An arginine projecting from a helix of the target, a BON domain-containing protein from Betaproteobacteria, marked the binding site. Two acidic side chains of the starting minibinder paired with its charge, while a leucine and a valine lay against it.

Target sequence: MKQVLGLVFAVLAFTPAWGQVNPFTALGKVVTATMDARSRAEVTVDGEIYAGASRRLLEDKKSEWAGVTVMVFAQHVVLAGAVKSGEVKKRVEEIVKRDARIRSLRNELLVGDVASLARDTALEAEINATLTAAQGVSSVNMRWCATGGQVVLMGVAQSQQEADVATQRIRGIKGVKGLKSHLRMVPAKK

Starting binder: MEELIERIEELIEEYEDRDLDEDEARDALLEFVDFFEEHIKEQPEYAGAFARAFMALSSGGPSLKDRLKIALKAARDLLAELEEEE

Structure prediction before any mutation:
Amino acid sequence: MKQVLGLVFAVLAFTPAWGQVNPFTALGKVVTATMDARSRAEVTVDGEIYAGASRRLLEDKKSEWAGVTVMVFAQHVVLAGAVKSGEVKKRVEEIVKRDARIRSLRNELLVGDVASLARDTALEAEINATLTAAQGVSSVNMRWCATGGQVVLMGVAQSQQEADVATQRIRGIKGVKGLKSHLRMVPAKK
Amino acid sequence: MEELIERIEELIEEYEDRDLDEDEARDALLEFVDFFEEHIKEQPEYAGAFARAFMALSSGGPSLKDRLKIALKAARDLLAELEEEE
């Protein structure tokens, strides 16, 4: 039993899924608990922020927001993707920010027909593989979205060196046309 | 865990291979959100794990039908991982 904790840490590089460890396996549960920079309460609140925002957006039949990605980490929210107008961009922000628990909101939505589902999905998968393989990067604490080659990154880095590695590796991926980072620096989880 | 697996299987079976219009796809996506929110409250120790798994469900697409296809693929991938790991 005590030997299992050592083995779990050695397996982190082998569990990719859109920049996250598979959270529903026994191993994923242990990895998530030990590598996540957030407390359990913070994780719960982040999930509630995400669910509430998603529900409000889905229920708003006036907007075509299908291209919106809501990223939440430690009560910080970044909106990414593409919408067809600046009016929709503003409306999405107003709907999402209704949750008083949000500590900050960054609206990185692009306006126009700039997204490509197939290319953007493939690029997001390559970012996942790249960050998972990057030494010194804890991708479990990071979220990203690709929209027409424009990448938005958010979450937490435990040092400036980690942030620099993550952003440098993403910029080096074929198809990345730009990168905007909203990584925050926090101390390593004890 | 067996209850979670069964619920995920039910969601997939309900919507897999359906030719849904945009309003029907919206309702399907709302059911995925309800499922996610229900399990956050029931299993708070895994709330962040659920949020990360369903981040792919929130990934944008040209239409709600495209988002639903992404959500269904994510649910199938998650189910396969749960069954392989126990």

All structures and effects on binding were computed rather than measured, and may be mistaken. Each mutant was made from, and compared with, the best binder so far, called the template.

## Positions 52, 63 and 81

The first mutant changed arginine 52 to leucine, serine 63 to phenylalanine and glutamate 81 to histidine. Arg52 had lain near the target's like-charged Arg143, Ser63 had grazed its Ala66, and Glu81 had touched its Asn22. Predicted affinity was essentially unchanged, and the template stayed. The binder shifted, with Leu52 meeting target Phe9 and His81 meeting target Leu27. Contacts lost elsewhere may have offset any relief of repulsion.

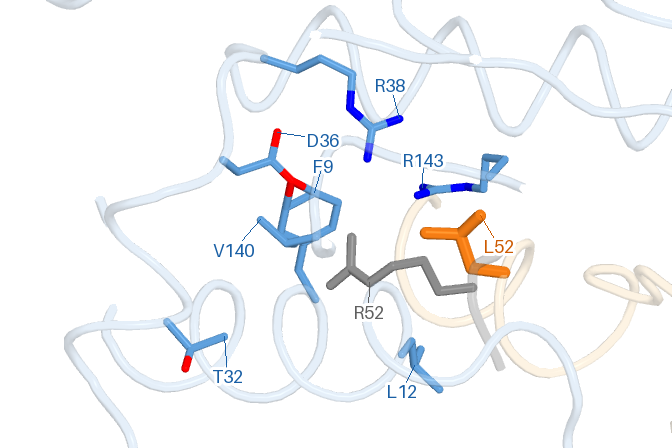
Arginine 52 (gray) to leucine (orange), with target residues including Phe9 and Arg143 in blue. In every panel, a dashed line is a polar contact in that particular model; the text follows the consensus of the predictions, so the two can differ.

## Position 57

Changing leucine 57 to isoleucine altered a helix 3 residue that skimmed target Tyr50. The replacement was predicted to leave binding much the same. Although the binder shifted, that contact remained marginal, so branching probably mattered little.

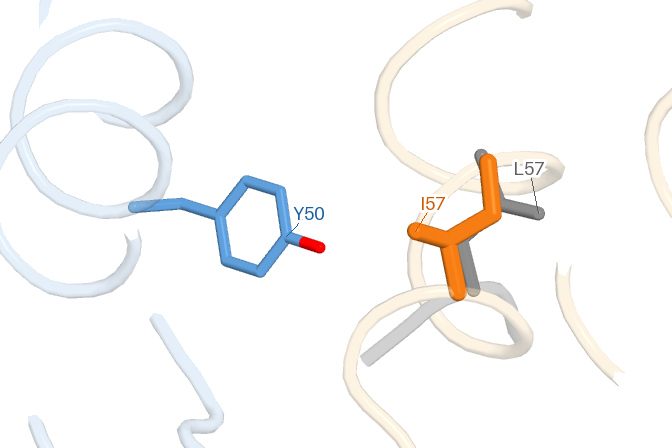
Leucine 57 to isoleucine, beside target Tyr50.

## Position 70

In helix 4, isoleucine 70 to leucine replaced a residue with no lasting target contact. Predicted affinity held level. The binder moved, but leucine likewise found no steady partner.

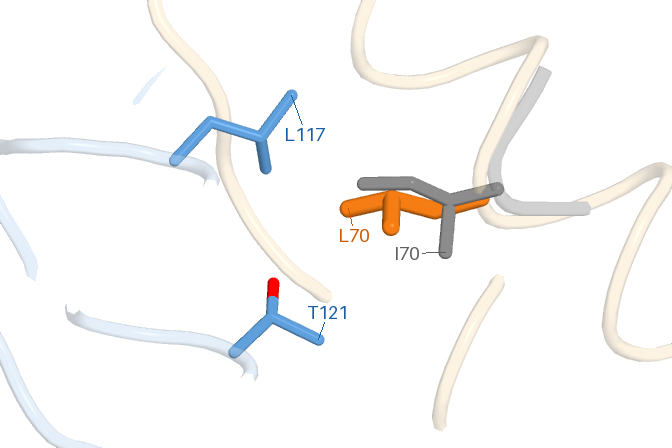
Isoleucine 70 to leucine, with target Leu117 and Thr121.

## Position 51

Alanine 51 to glutamate put a charge on helix 3, where the methyl group had no steady target partner. Predicted affinity increased greatly, and this mutant became the template. Glu51 formed salt bridges with target Arg38 and Arg143 and rested against target Val43 and Tyr50. The binder resettled, and its Ser58 gained a hydrogen bond to target Ser54. Reaching the arginines probably outweighed repulsion from the target's nearby Asp46.

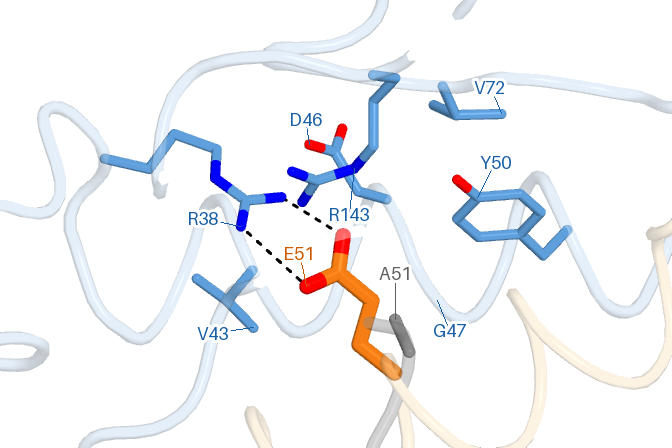
Alanine 51 to glutamate, with target Arg38, Val43, Asp46, Tyr50 and Arg143.

## Positions 40, 41 and 61

This mutant combined isoleucine 40 to leucine, lysine 41 to arginine and glycine 61 to alanine. On helix 2, Ile40 had touched target Thr44 and Gly47, and Lys41 had paired with target Glu48. The loop residue Gly61 had made backbone hydrogen bonds to target Ala66 and Gly67. Together the replacements were predicted to stabilize the complex, and all were kept. Those contacts persisted and Leu40 also reached target Glu48, although binder Ser58 lost its bond to target Ser54. Better packing may have helped, but no replacement could be credited alone.

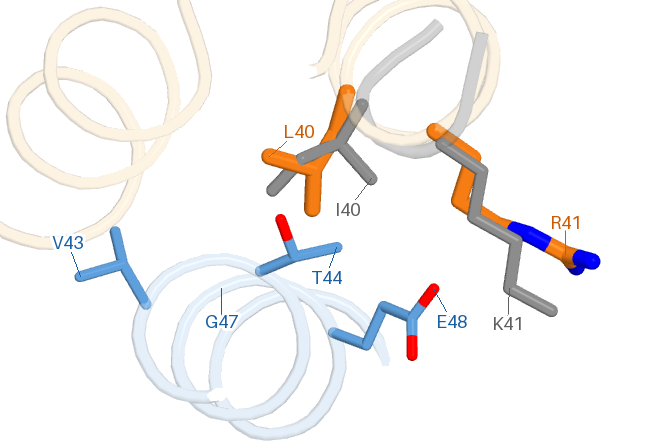
Isoleucine 40 to leucine and lysine 41 to arginine, with target Thr44, Gly47 and Glu48.

## Position 45

Glutamate 45 to histidine changed a loop residue that brushed target Arg40. No clear change in binding was predicted. His45 hydrogen-bonded to that arginine, perhaps merely compensating for the lost charge attraction.

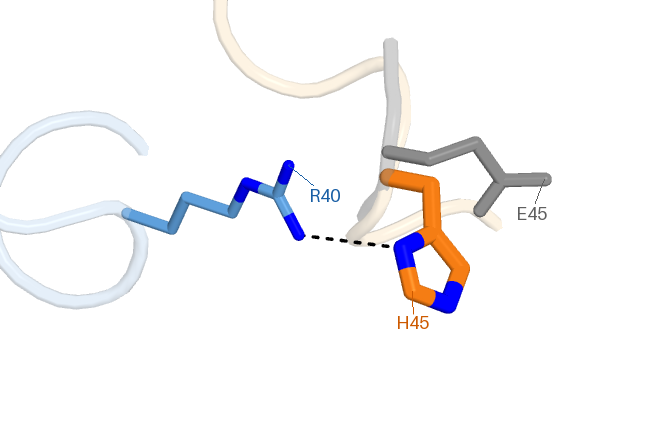
Glutamate 45 to histidine, beside target Arg40.

## Position 54

Phenylalanine 54 to leucine removed a helix 3 ring that lay against target Tyr50 and Ala51. This was predicted to improve binding and entered the template. Leu54 contacted target Gly47 and Ala51, and binder Ser58 regained its hydrogen bond to target Ser54. The smaller side chain plausibly fitted these small residues better, letting the helices settle together.

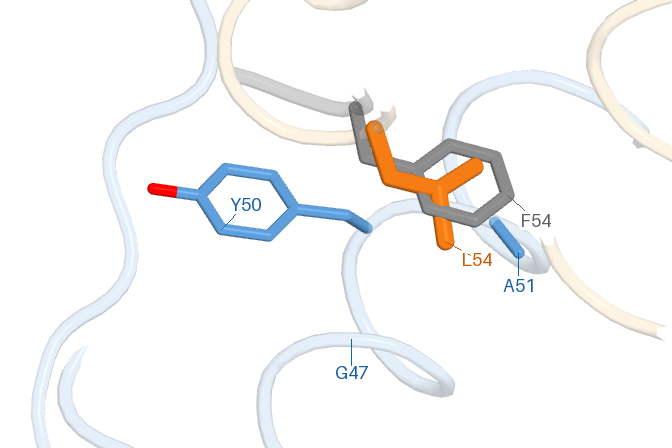
Phenylalanine 54 to leucine, with target Gly47, Tyr50 and Ala51.

## Positions 64, 67 and 81

Helix 4 received leucine 64 to phenylalanine, arginine 67 to lysine and glutamate 81 to aspartate. Leu64 and Arg67 had touched target Trp65, Arg67 had also bonded to the target backbone at Ala66 and Val68, and Glu81 had grazed target Lys29. Predicted affinity hardly moved, so none was kept. Phe64 additionally reached target Leu58 and Ala66, Lys67 lacked the hydrogen bonds, and Asp81 stayed peripheral. Gains and losses may have cancelled.

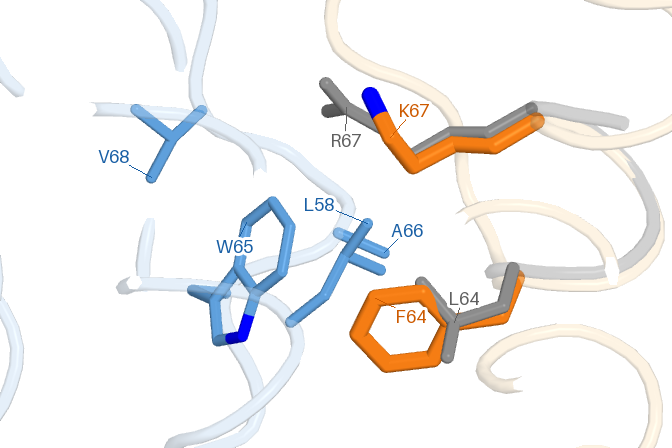
Arginine 67 to lysine and leucine 64 to phenylalanine, with target Leu58, Trp65, Ala66 and Val68.

## Position 77

Aspartate 77 to serine shortened a helix 4 residue resting on target Thr25. The complex was predicted to be about as stable as before. Ser77 only skimmed target Phe24, suggesting that the old contact contributed little.

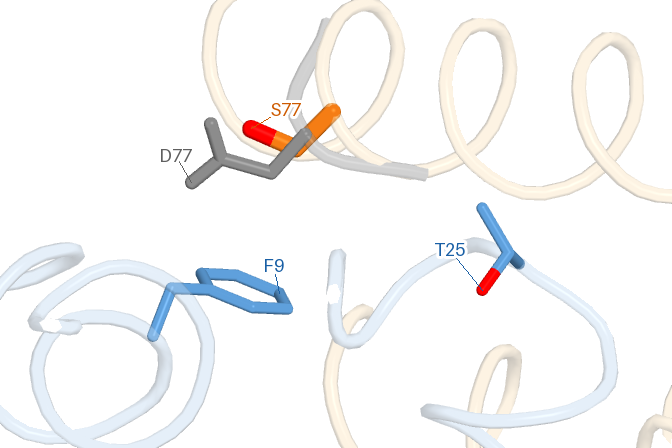
Aspartate 77 to serine, with target Phe9 and Thr25.

## Position 37

On helix 2, glutamate 37 to aspartate altered a residue that touched target Ala51 and paired with target Arg55. The predicted effect on binding was negligible. Asp37 kept both interactions, so the shorter acid apparently had sufficient reach.

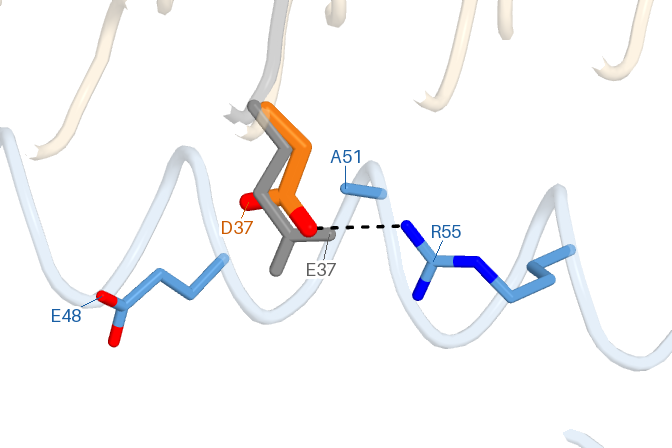
Glutamate 37 to aspartate, with target Glu48, Ala51 and Arg55.

## Position 67

Arginine 67 to leucine replaced the side chain that lay on target Trp65 and Ala66 and bonded to the neighboring backbone. It was predicted neither to improve nor to impair binding. Leu67 made no steady target contact, suggesting that the arginine was dispensable despite its hydrogen bonds.

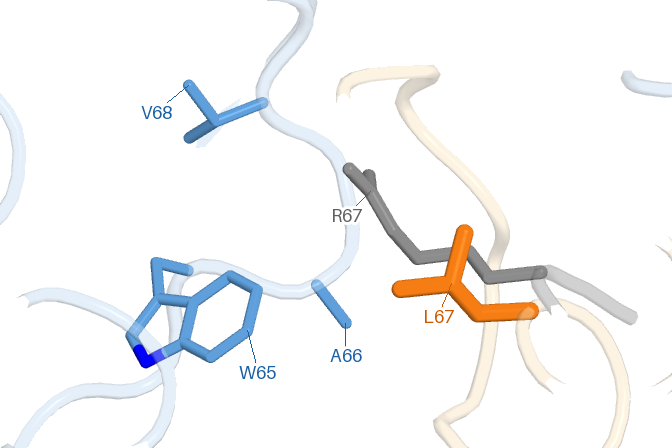
Arginine 67 to leucine, with target Trp65, Ala66 and Val68.

## Position 73

Lysine 73 to glutamine neutralized a helix 4 residue without a regular target partner. Predicted affinity remained similar. Gln73 touched target Pro16, a contact apparently too minor to matter.

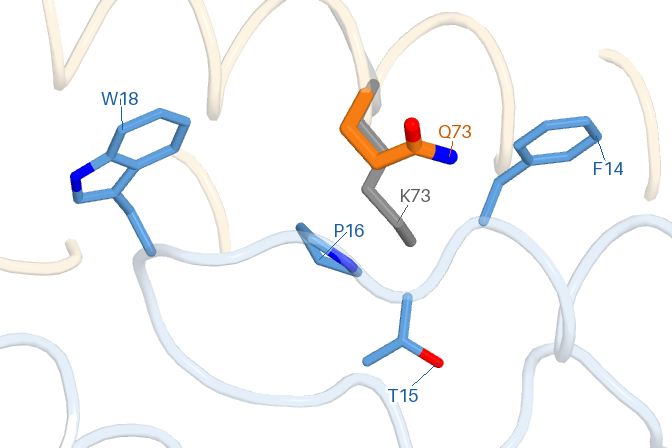
Lysine 73 to glutamine, with target Phe14, Thr15, Pro16 and Trp18.

## Positions 37, 51 and 60

This mutant joined glutamate 37 to tyrosine, glutamate 51 to aspartate and glycine 60 to threonine. Glu37 had paired with target Arg55, and Glu51 with target Arg38. Gly60 had hydrogen-bonded through its backbone to target Val68 and Thr69. The combination was predicted to destabilize the complex severely and was discarded.

In the shifted complex, Tyr37 lacked the salt bridge, and Thr60 touched the target strand without those hydrogen bonds. Asp51 paired with target Arg38 and Arg143 but no longer lay against target Gly47 or Tyr50. Any of these losses could have contributed, and their shares could not be separated.

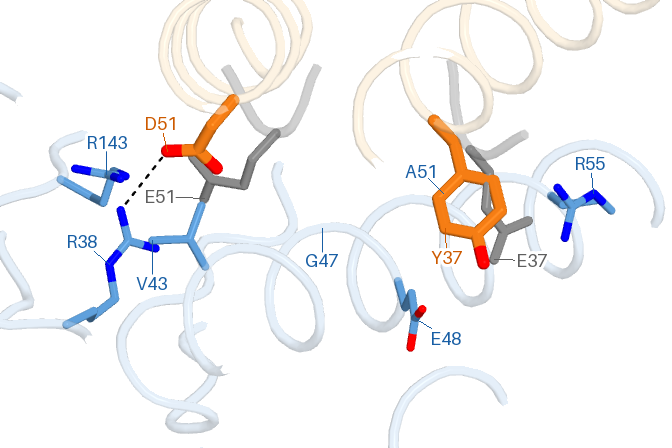
Glutamate 51 to aspartate and glutamate 37 to tyrosine, with target Arg38, Glu48, Arg55 and Arg143.

## Position 40

Leucine 40 to isoleucine restored the original residue where leucine touched target Thr44, Gly47 and Glu48. Predicted affinity was little affected, and leucine stayed. Of those target partners, Ile40 kept only Thr44, which suggested that leucine's extra packing did not alone explain the earlier gain.

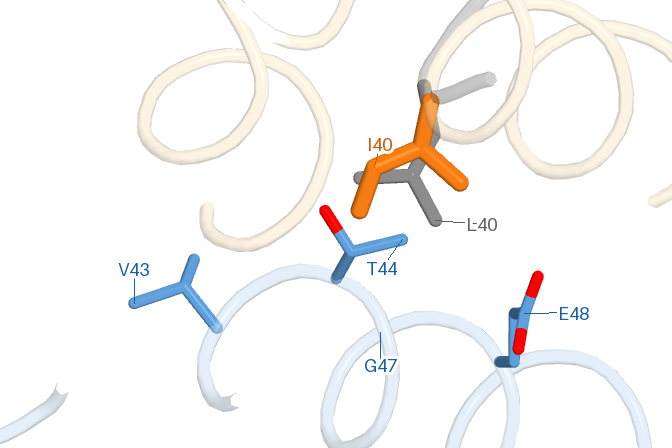
Leucine 40 to isoleucine, with target Thr44, Gly47 and Glu48.

## Positions 30, 77 and 82

Leucine 30 to phenylalanine accompanied aspartate 77 to alanine and leucine 82 to alanine. Leu30 had touched target Arg55 and Leu58, Asp77 had met target Thr25, and Leu82 had lacked a steady partner. The predicted stability of the complex scarcely changed. Phe30 added target Glu59, Ala77 grazed target Phe14, and Ala82 met target Phe24. The binder also shifted and lost hydrogen bonds to target Ala66, possibly offsetting the new packing.

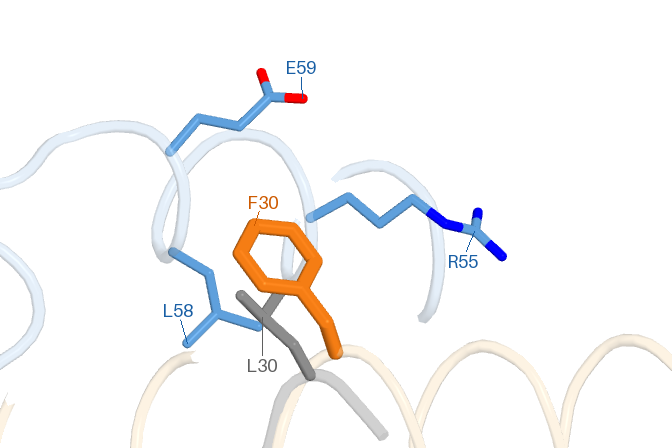
Leucine 30 to phenylalanine, with target Arg55, Leu58 and Glu59.

## Positions 56, 67 and 85

Alanine 56 to methionine came with arginine 67 to lysine and glutamate 85 to alanine. Ala56 had brushed target Gln20, Arg67 had bonded to the target backbone, and Glu85 had paired with target Lys29. Binding was predicted to stay comparable, and the template stood. Met56 reached target Asn22, while Lys67 lost the hydrogen bonds and Ala85 the salt bridge. These effects were presumably small or balanced.

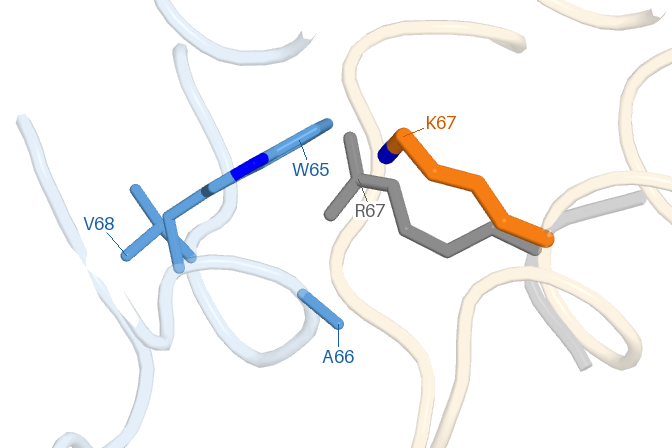
Arginine 67 to lysine, with target Trp65, Ala66 and Val68.

## What the predictions favored

The best design carried leucine at position 40, arginine at 41, glutamate at 51, leucine at 54 and alanine at 61. Its predicted affinity was far above that of the starting binder, and its interface was modelled with confidence.

Final binder: MEELIERIEELIEEYEDRDLDEDEARDALLEFVDFFEEHLREQPEYAGAFERALMALSSGAPSLKDRLKIALKAARDLLAELEEEE

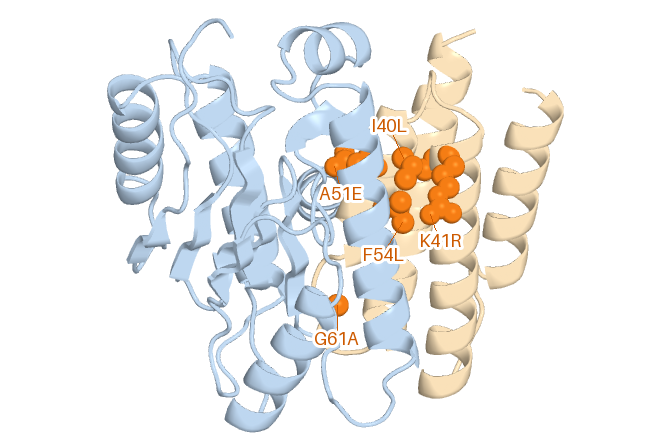
The final complex, with the target pale blue, the binder pale orange and the replaced side chains as orange spheres.

The predictions most clearly favored glutamate at binder position 51, facing target Arg38 and Arg143, and leucine over phenylalanine at 54, against target Gly47 and Ala51. On helix 2, the favored binder kept acids at 34 and 37 for target Arg55, nonpolar residues at 29, 30, 33 and 40 along the target helix, and a positive charge at 41 for target Glu48. Small residues at binder positions 60 and 61 accompanied backbone hydrogen bonds to the target from Ala66 to Thr69.

Replacements in helix 4 offered no clear predicted gain. The change to avoid was the combination of tyrosine at 37, aspartate at 51 and threonine at 60, which gave up a salt bridge, packing and backbone pairing at once.